A methionine lay in the middle of this site, on a helix, with two phenylalanines extending the greasy surface and polar loop residues around the rim. The target was a Burkholderiales protein annotated as polyketide cyclase / dehydrase and lipid transport, possibly just one domain of it. All structures and binding effects here were computed and would need checking at the bench.

Target sequence: MAYFSHSILLNVGADKAWDALRDVGNLHTRLVRGFVVECEFDGSARLLTFANGVRTTERIVAISESNRRVSWSAISERIAHHNASAQVVPEGPGSCRFIWSVDVLPDSIAPSIEAMVQAGLQSIKLTLEQEGAV

Starting 88-residue minibinder: SDEERKEMKKMLIEMVEEDIELVEEIYKNTTNEKDKEALEKIYQRLKDILKDLKSGEIDDREELEAVLRELLRFKFQLNAMIIFSSDD

The predicted pose of the binder on its target:
Amino acid sequence: MAYFSHSILLNVGADKAWDALRDVGNLHTRLVRGFVVECEFDGSARLLTFANGVRTTERIVAISESNRRVSWSAISERIAHHNASAQVVPEGPGSCRFIWSVDVLPDSIAPSIEAMVQAGLQSIKLTLEQEGAV
Amino acid sequence: SDEERKEMKKMLIEMVEEDIELVEEIYKNTTNEKDKEALEKIYQRLKDILKDLKSGEIDDREELEAVLRELLRFKFQLNAMIIFSSDD
């Protein structure tokens, strides 16, 4: 059974990061620009298209305003169980920590999911901090 | 600084080499023609990036940052293929 959690410091306020995170149907433009190129959200699940044409479905499990947290589950025949969460935690007036945590089965796919999380956190930082620079 | 730029360049070369190995590994086991085509494009681009980093064609901070963003996308795409691509 695999669990991992990674975080990154963002030089933007928590409200800005949360506003982008909670907008689950628009992650391709607001959160991970260039990694996801299409997103079709029907109110409960989102169908993502990555830049290479690979597609996946993610079910939105929870959106918590009070905890600034979103959780979701990715669906694939290679995944027995997946739950991921992203949470924004204030760390001062102009900064916050973006925390991405995953529980996944089987253990054999955990390294690939973890690599996607680590690259995704870097993308989130680049996307959100550039939007604030203008 | 020059030292920070040289260190970033070294890191990027290592990232490119790692991604090339990952492409080669995925390619050996891929039967889907769309995935094969995508892997071939990524492979060629990685080879070109590696050549340009080693020759100095890519050297200033803005160029290195653009390469970093591109390599992050490739790493993400390659692992997404491992997890989410279907075999026919």
């Amino acid at each position: 059974m695999a669990y991992f959690s990674h975080s990154i410091l963002l030089n933007v306020g928590a409200d800005k990061a949360w506003d982008a995170l909670r907008d689950v149907g628009n992650l391709h433009t607001r959160l991970v620009r260039g990694f996801v190129v299409e997103c079709e959200f029907d109110g409960s699940a989102r169908l993502l298209t990555f830049a290479n044409g690979v597609r996946t479905t993610e079910r939105i499990v929870a959106i918590s305003e009070s905890n600034r947290r979103v959780s979701w589950s990715a669906i694939s025949e290679r995944i027995a169980h997946h739950n991921a969460s992203a949470q924004v935690v204030p760390e001062g007036p102009g900064s916050c920590r973006f925390i991405w945590s995953v529980d996944v089965l089987p253990d054999s796919i955990a390294p690939s999911i973890e690599a996607m999380v680590q690259a995704g956190l870097q993308s989130i930082k680049l996307t959100l901090e550039q939007e604030g620079a203008v | 600084s020059d030292e920070e730029r040289k260190e970033m360049k070294k890191m990027l070369i290592e990232m490119v080499e790692e991604d090339i190995e990952l492409v080669e590994e995925i390619y050996k086991n891929t039967t889907n023609e769309k995935d094969k085509e995508a892997l071939e494009k990524i492979y060629q681009r990685l080879k070109d990036i590696l050549k340009d980093l080693k020759s100095g064609e890519i050297d200033d901070r803005e160029e290195l940052e653009a390469v970093l963003r591109e390599l992050l996308r490739f790493k993400f795409q390659l692992n997404a293929m491992i997890i989410f691509s279907s075999d026919d």

The binder used its third helix and tail, laying F76, A80 and F84 against target F50 and M116. Each variant was built on the best design so far, called the template, and compared with it.

## Variant 1

Following Q77M, N79M and F84A, predicted binding was greatly reduced. No reliable pose emerged. In the template, F84 had nestled among target F50, T56, A74 and M116, while N79 hydrogen-bonded to target S112. Losing either the ring or that bond could have hurt, but the swaps were not tested separately.

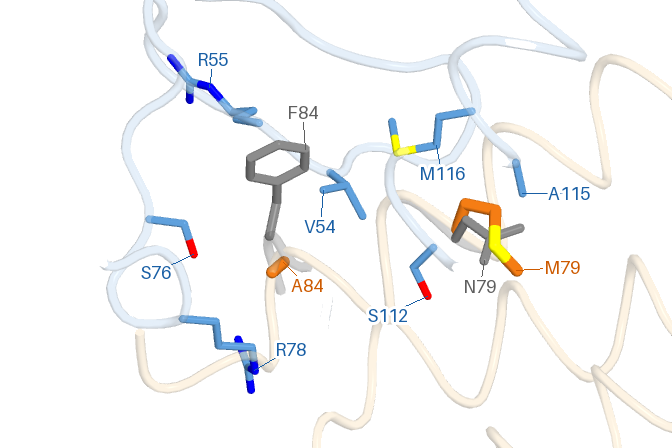
F84A and N79M overlaid on the template's pose near target V54, S76, S112 and M116, with old side chains gray, new ones orange and target residues blue. Each close-up shows one of several predicted models, with close polar atoms joined by dashes; some don't hold up in repeat predictions, and the text doesn't count them.

## Variant 2

When F76V and D88N were introduced, what we saw was roughly steady modelled binding. The valine still reached target F35 and F50, though not M116, and binder position 88 had no lasting contact either way. The salt bridge from binder D87 to target R78 also disappeared, suggesting it was dispensable here. The template stayed.

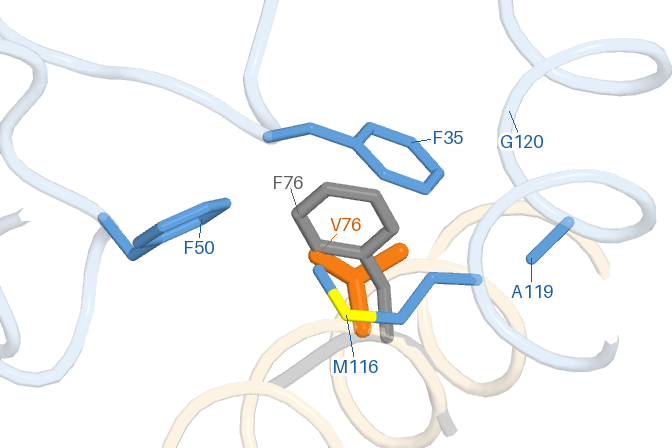
F76V beside target F35, F50 and M116.

## Variant 3

What D35S, N79D and D87E produced was much weaker predicted binding. The binder could not be placed with confidence. Its D35 had made no regular contact and D87E kept the same charge, so my suspect was N79D, which put a carboxylate where a neutral amide had rested against target S112 and M116.

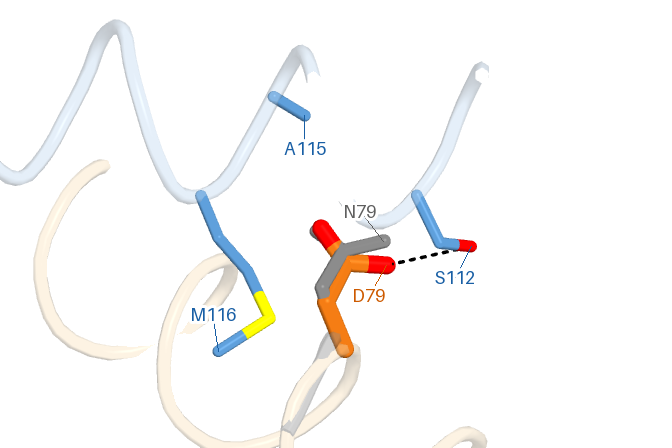
N79D beside target S112, A115 and M116.

## Variant 4

With R69Q, F76Y and S85Y, the binder's computed affinity fell. Q69 still touched target L126, and Y76 kept the old ring's partners. Y85 leaned on target R78 without serine's backbone hydrogen bond, and binder D87 lost its salt bridge. A hydroxyl in a greasy patch or a disturbed tail might have been responsible.

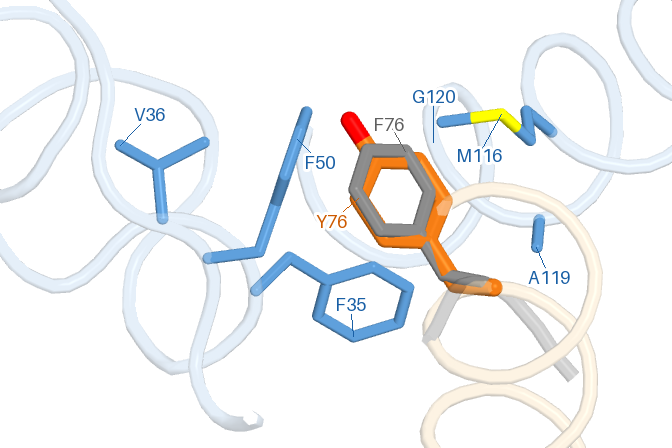
F76Y among target F35, V36, F50 and M116.

## Variant 5

N79F, M81L and F84N probably left the binder holding far less tightly, as the prediction gave no trustworthy pose. Binder M81 had only grazed target N52 and V54. The likelier trouble was reversed chemistry: a bulky ring replaced the hydrogen-bonding partner of target S112, and a polar amide replaced the ring against target F50.

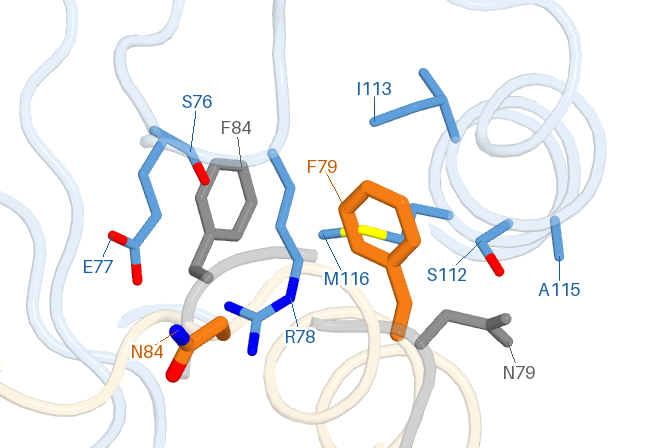
F84N and N79F overlaid on the template's pose near target S76, R78, S112 and M116.

## Variant 6

Under A80L and F84L, predicted binding was essentially unaffected. L80 kept target F50 and M116 and added V54. L84 traded the ring's contacts for target V54 and a backbone hydrogen bond to R78, while backbone bonds to target N52 and S76 were lost. Extra bulk at 80 may have offset the smaller residue a turn away. Neither swap was kept.

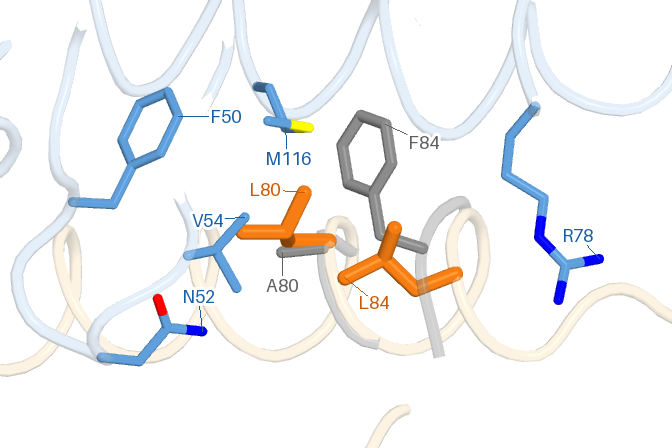
F84L and A80L near target F50, V54, R78 and M116, with the old binder overlaid on the new pose.

## Variant 7

Following L72T, F84L and S85W, modelled binding was sharply reduced, with no dependable pose. This time leucine at 84 had no enlarged neighbour at 80. Threonine also shortened the binder side chain that had covered target F35, A119 and Q122, and tryptophan may have crowded target R78.

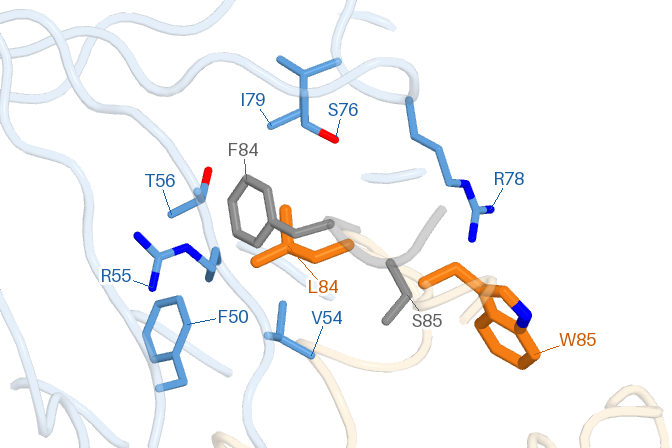
F84L and S85W near target F50, T56, S76 and R78.

## Variant 8

Introducing F76T, Q77M and A80Y gave much looser predicted binding. There was no credible complex to inspect. Binder F76 and A80 had shared target F50 and M116, so a small polar residue at one position and a large ring at the other plausibly spoiled the fit. Q77M could also have contributed.

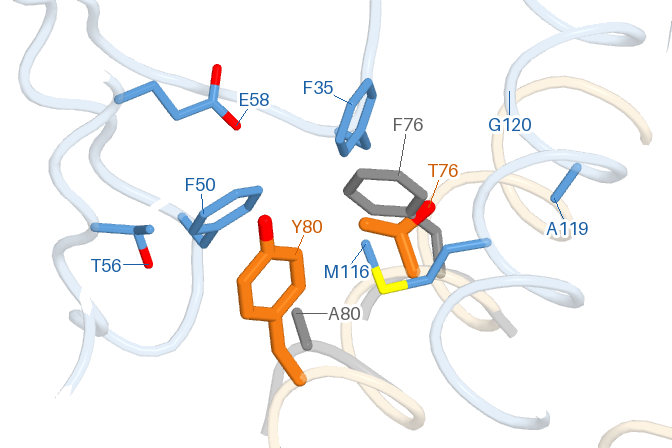
F76T and A80Y near target F35, F50, T56 and M116.

## Variant 9

What R73K, F76V and I82V produced was nearly unaltered computed binding. Lysine lay along target G34 and F35 as arginine had, and V76 again lost target M116. V82 turned glancing contacts into packing against target S112 and a backbone hydrogen bond to R78, possibly compensating. The template was unchanged.

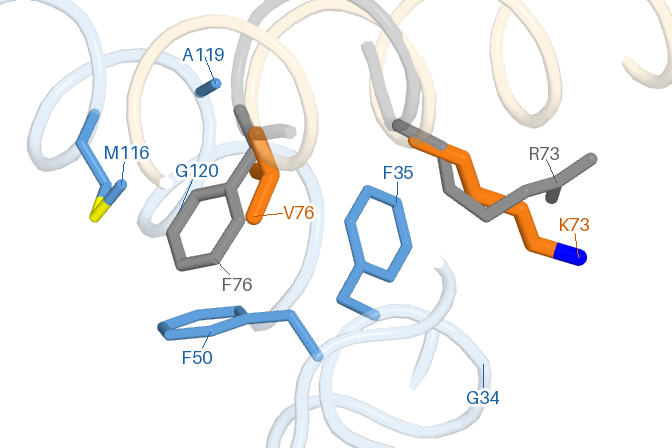
F76V and R73K beside target G34, F35, F50 and M116.

## Variant 10

With D35P, R73S and I82L, predicted affinity stayed about where it was. Serine kept target F35 but lost G34, L82 gained a backbone hydrogen bond to target R78, and binder position 35 stayed out of contact. The binder apparently needed no positive charge at 73. None of these swaps carried forward.

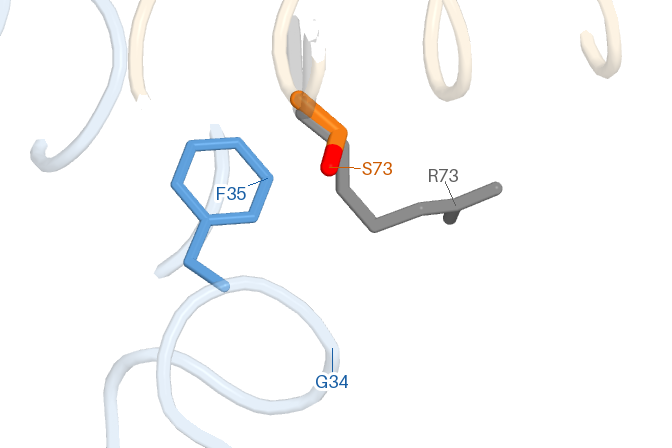
R73S beside target G34 and F35.

## Variant 11

Going by the prediction, Q77N and S86R probably left the binder holding far more tightly. This became the template. N77 kept glutamine's packing and backbone hydrogen bond with target N52, while R86 only brushed target E77 and R78. Binder R73 gained target A51 and binder F76 gained target G120, although some packing on target I109 and I79 was lost.

The shorter amide may have let the helix settle better. Still, the contacts did not explain so large a gain, and neither swap was tested alone.

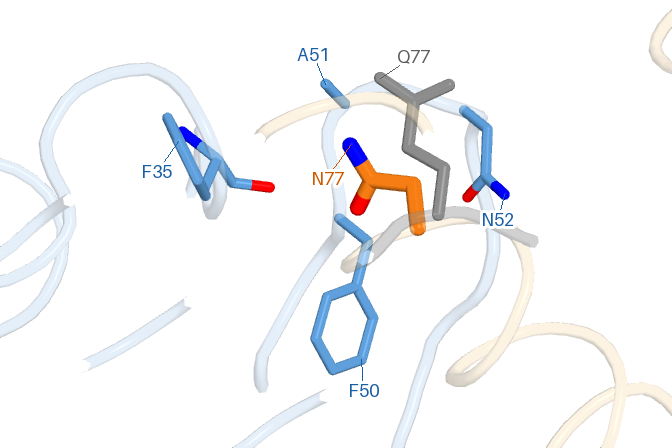
Q77N beside target F35, A51 and N52.

## Variant 12

Under F84K and D87E, predicted binding was far worse, and the pose became uncertain. Lysine brought a charge to the spot where phenylalanine had met target F50, A74 and M116. Stripping water from a charge is costly, which made this the likelier cause, though the longer acid at 87 was not cleared.

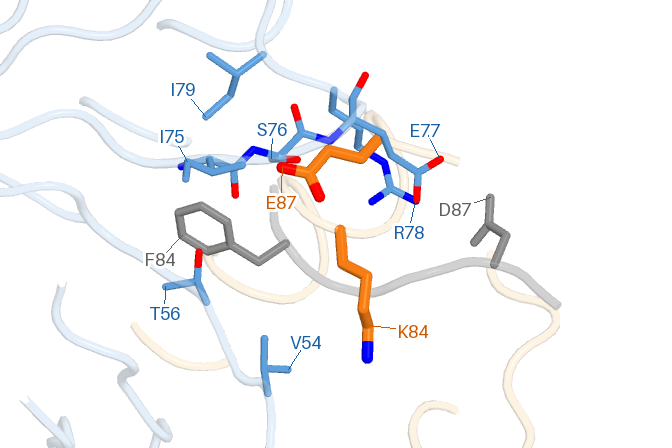
F84K and D87E overlaid on the template's pose near target T56, S76, R78 and I79.

## Variant 13

Following R73H, N77H and A80W, computed binding was reduced. H73 lost target F35, and H77 only skimmed target N52, without the backbone hydrogen bond. W80 exchanged target F50 for V54. Binder F76 also lost target A119 and G120, as though the added rings had nudged the helix out of its seat.

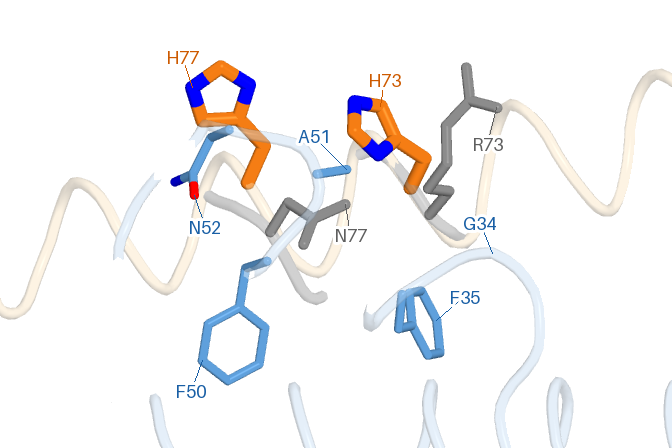
R73H and N77H near target F35, A51 and N52.

## Variant 14

Once R73I, N77D and N79S went in, we saw much looser modelled binding. I73 traded target A51 for G34, and D77 kept its contacts with target N52 but added a charge. S79 still touched target M116 but lost the hydrogen bond to S112, a plausible part of the cost. Packing on target L126 and the salt bridge to target R78 went too.

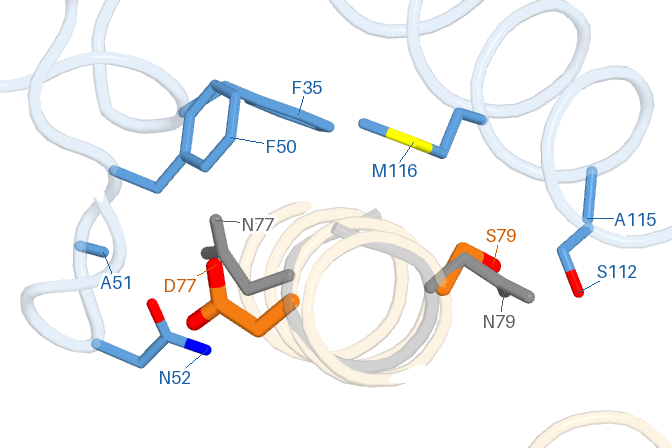
N77D and N79S near target F35, N52, S112 and M116.

## Variant 15

What M11E, R73M and I83V produced was tighter predicted binding, and all three joined the template. Binder position 11 had no persistent contact, and M73 covered target F35 and A51 without arginine's charge. V83 kept the backbone hydrogen bond to target S76 and the packing on target I79, S112 and I113, exchanging M116 for I109.

Binder N77 also gained a hydrogen bond to the backbone of target F35. That suggested a snugger fit, though no single swap could claim it.

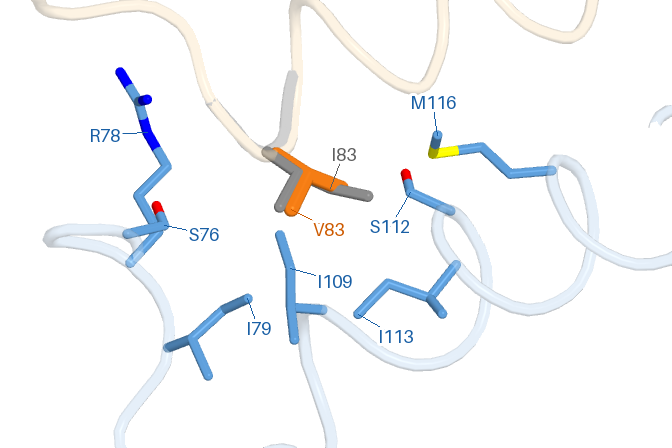
I83V among target I79, I109, S112 and I113.

## Variant 16

With A38S, E65I and I82V, expected affinity held roughly level. Binder position 38 still only grazed target N52, position 65 had no regular partner, and V82 eased away from target S112. Binder N77 lost its bond to target F35, so that bond alone seemed not to be decisive. The template stayed.

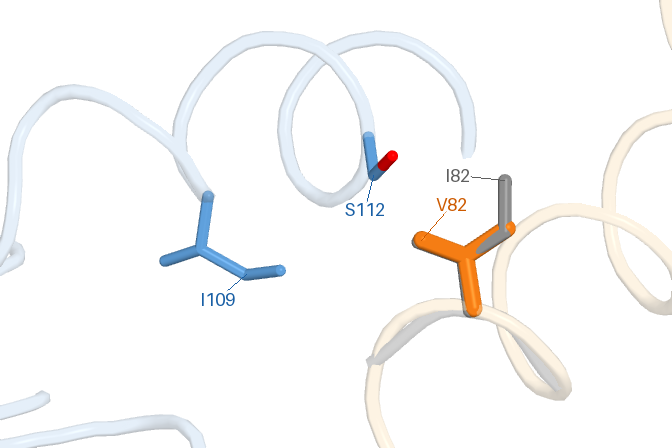
I82V beside target I109 and S112.

## Variant 17

E57K, F76V and R86P probably left the binder holding less tightly, according to the prediction. V76 kept target F35, F50 and M116 but could not reach A119 and G120. Binder N77 lost target F35 and A51, while binder positions 57 and 86 had little or no contact before or after.

Valine had been tolerated twice, so perhaps the ring mattered more once it reached farther along the target helix. Alternatively, proline may have constrained the tail.

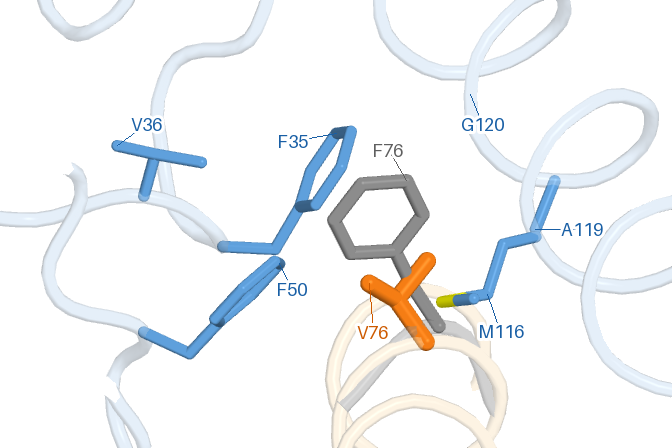
F76V among target F35, F50, M116, A119 and G120.

## What this target wanted

The best design was variant 15, carrying M11E, R73M, Q77N, I83V and S86R. It had a confidently modelled interface and was predicted to bind far better than the start.

Final sequence: SDEERKEMKKELIEMVEEDIELVEEIYKNTTNEKDKEALEKIYQRLKDILKDLKSGEIDDREELEAVLRELLMFKFNLNAMIVFSRDD

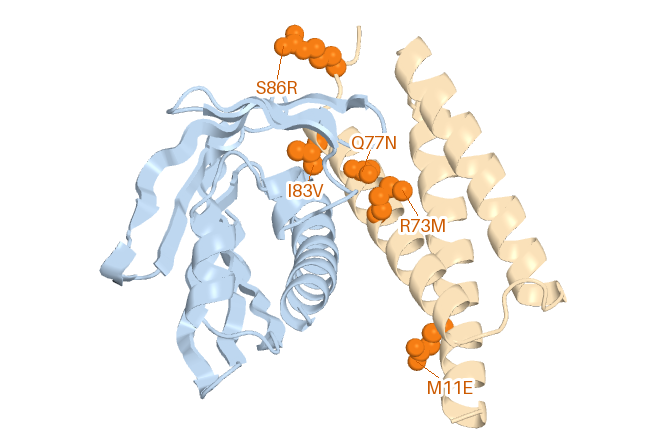
The whole final complex, with the target pale blue, the binder pale orange and side chains that differ from the start as orange spheres.

The predictions favored a helix with a hydrophobic stripe of L72, F76, A80 and F84 across target F35, F50 and M116. Phenylalanine was the safest choice at binder positions 76 and 84, with alanine between them, although paired leucines at 80 and 84 were tolerated. A branched aliphatic residue at 83 suited target I79, I109 and I113. Binder positions 73 and 82 were more forgiving.

Beside that stripe, the predictions favored short, neutral amides: binder N77 against target F35, A51 and N52, and binder N79 bonded to target S112. The tail met target R78 through a backbone hydrogen bond and a salt bridge, the latter apparently optional.

The things to avoid in the binder were tiny, polar or charged residues at 84, large aromatics at 80, hydroxyl-bearing residues at 76 and replacing N79. Each appeared only in variants with weaker predicted binding, but always alongside other swaps, so single swaps would be needed to settle the blame.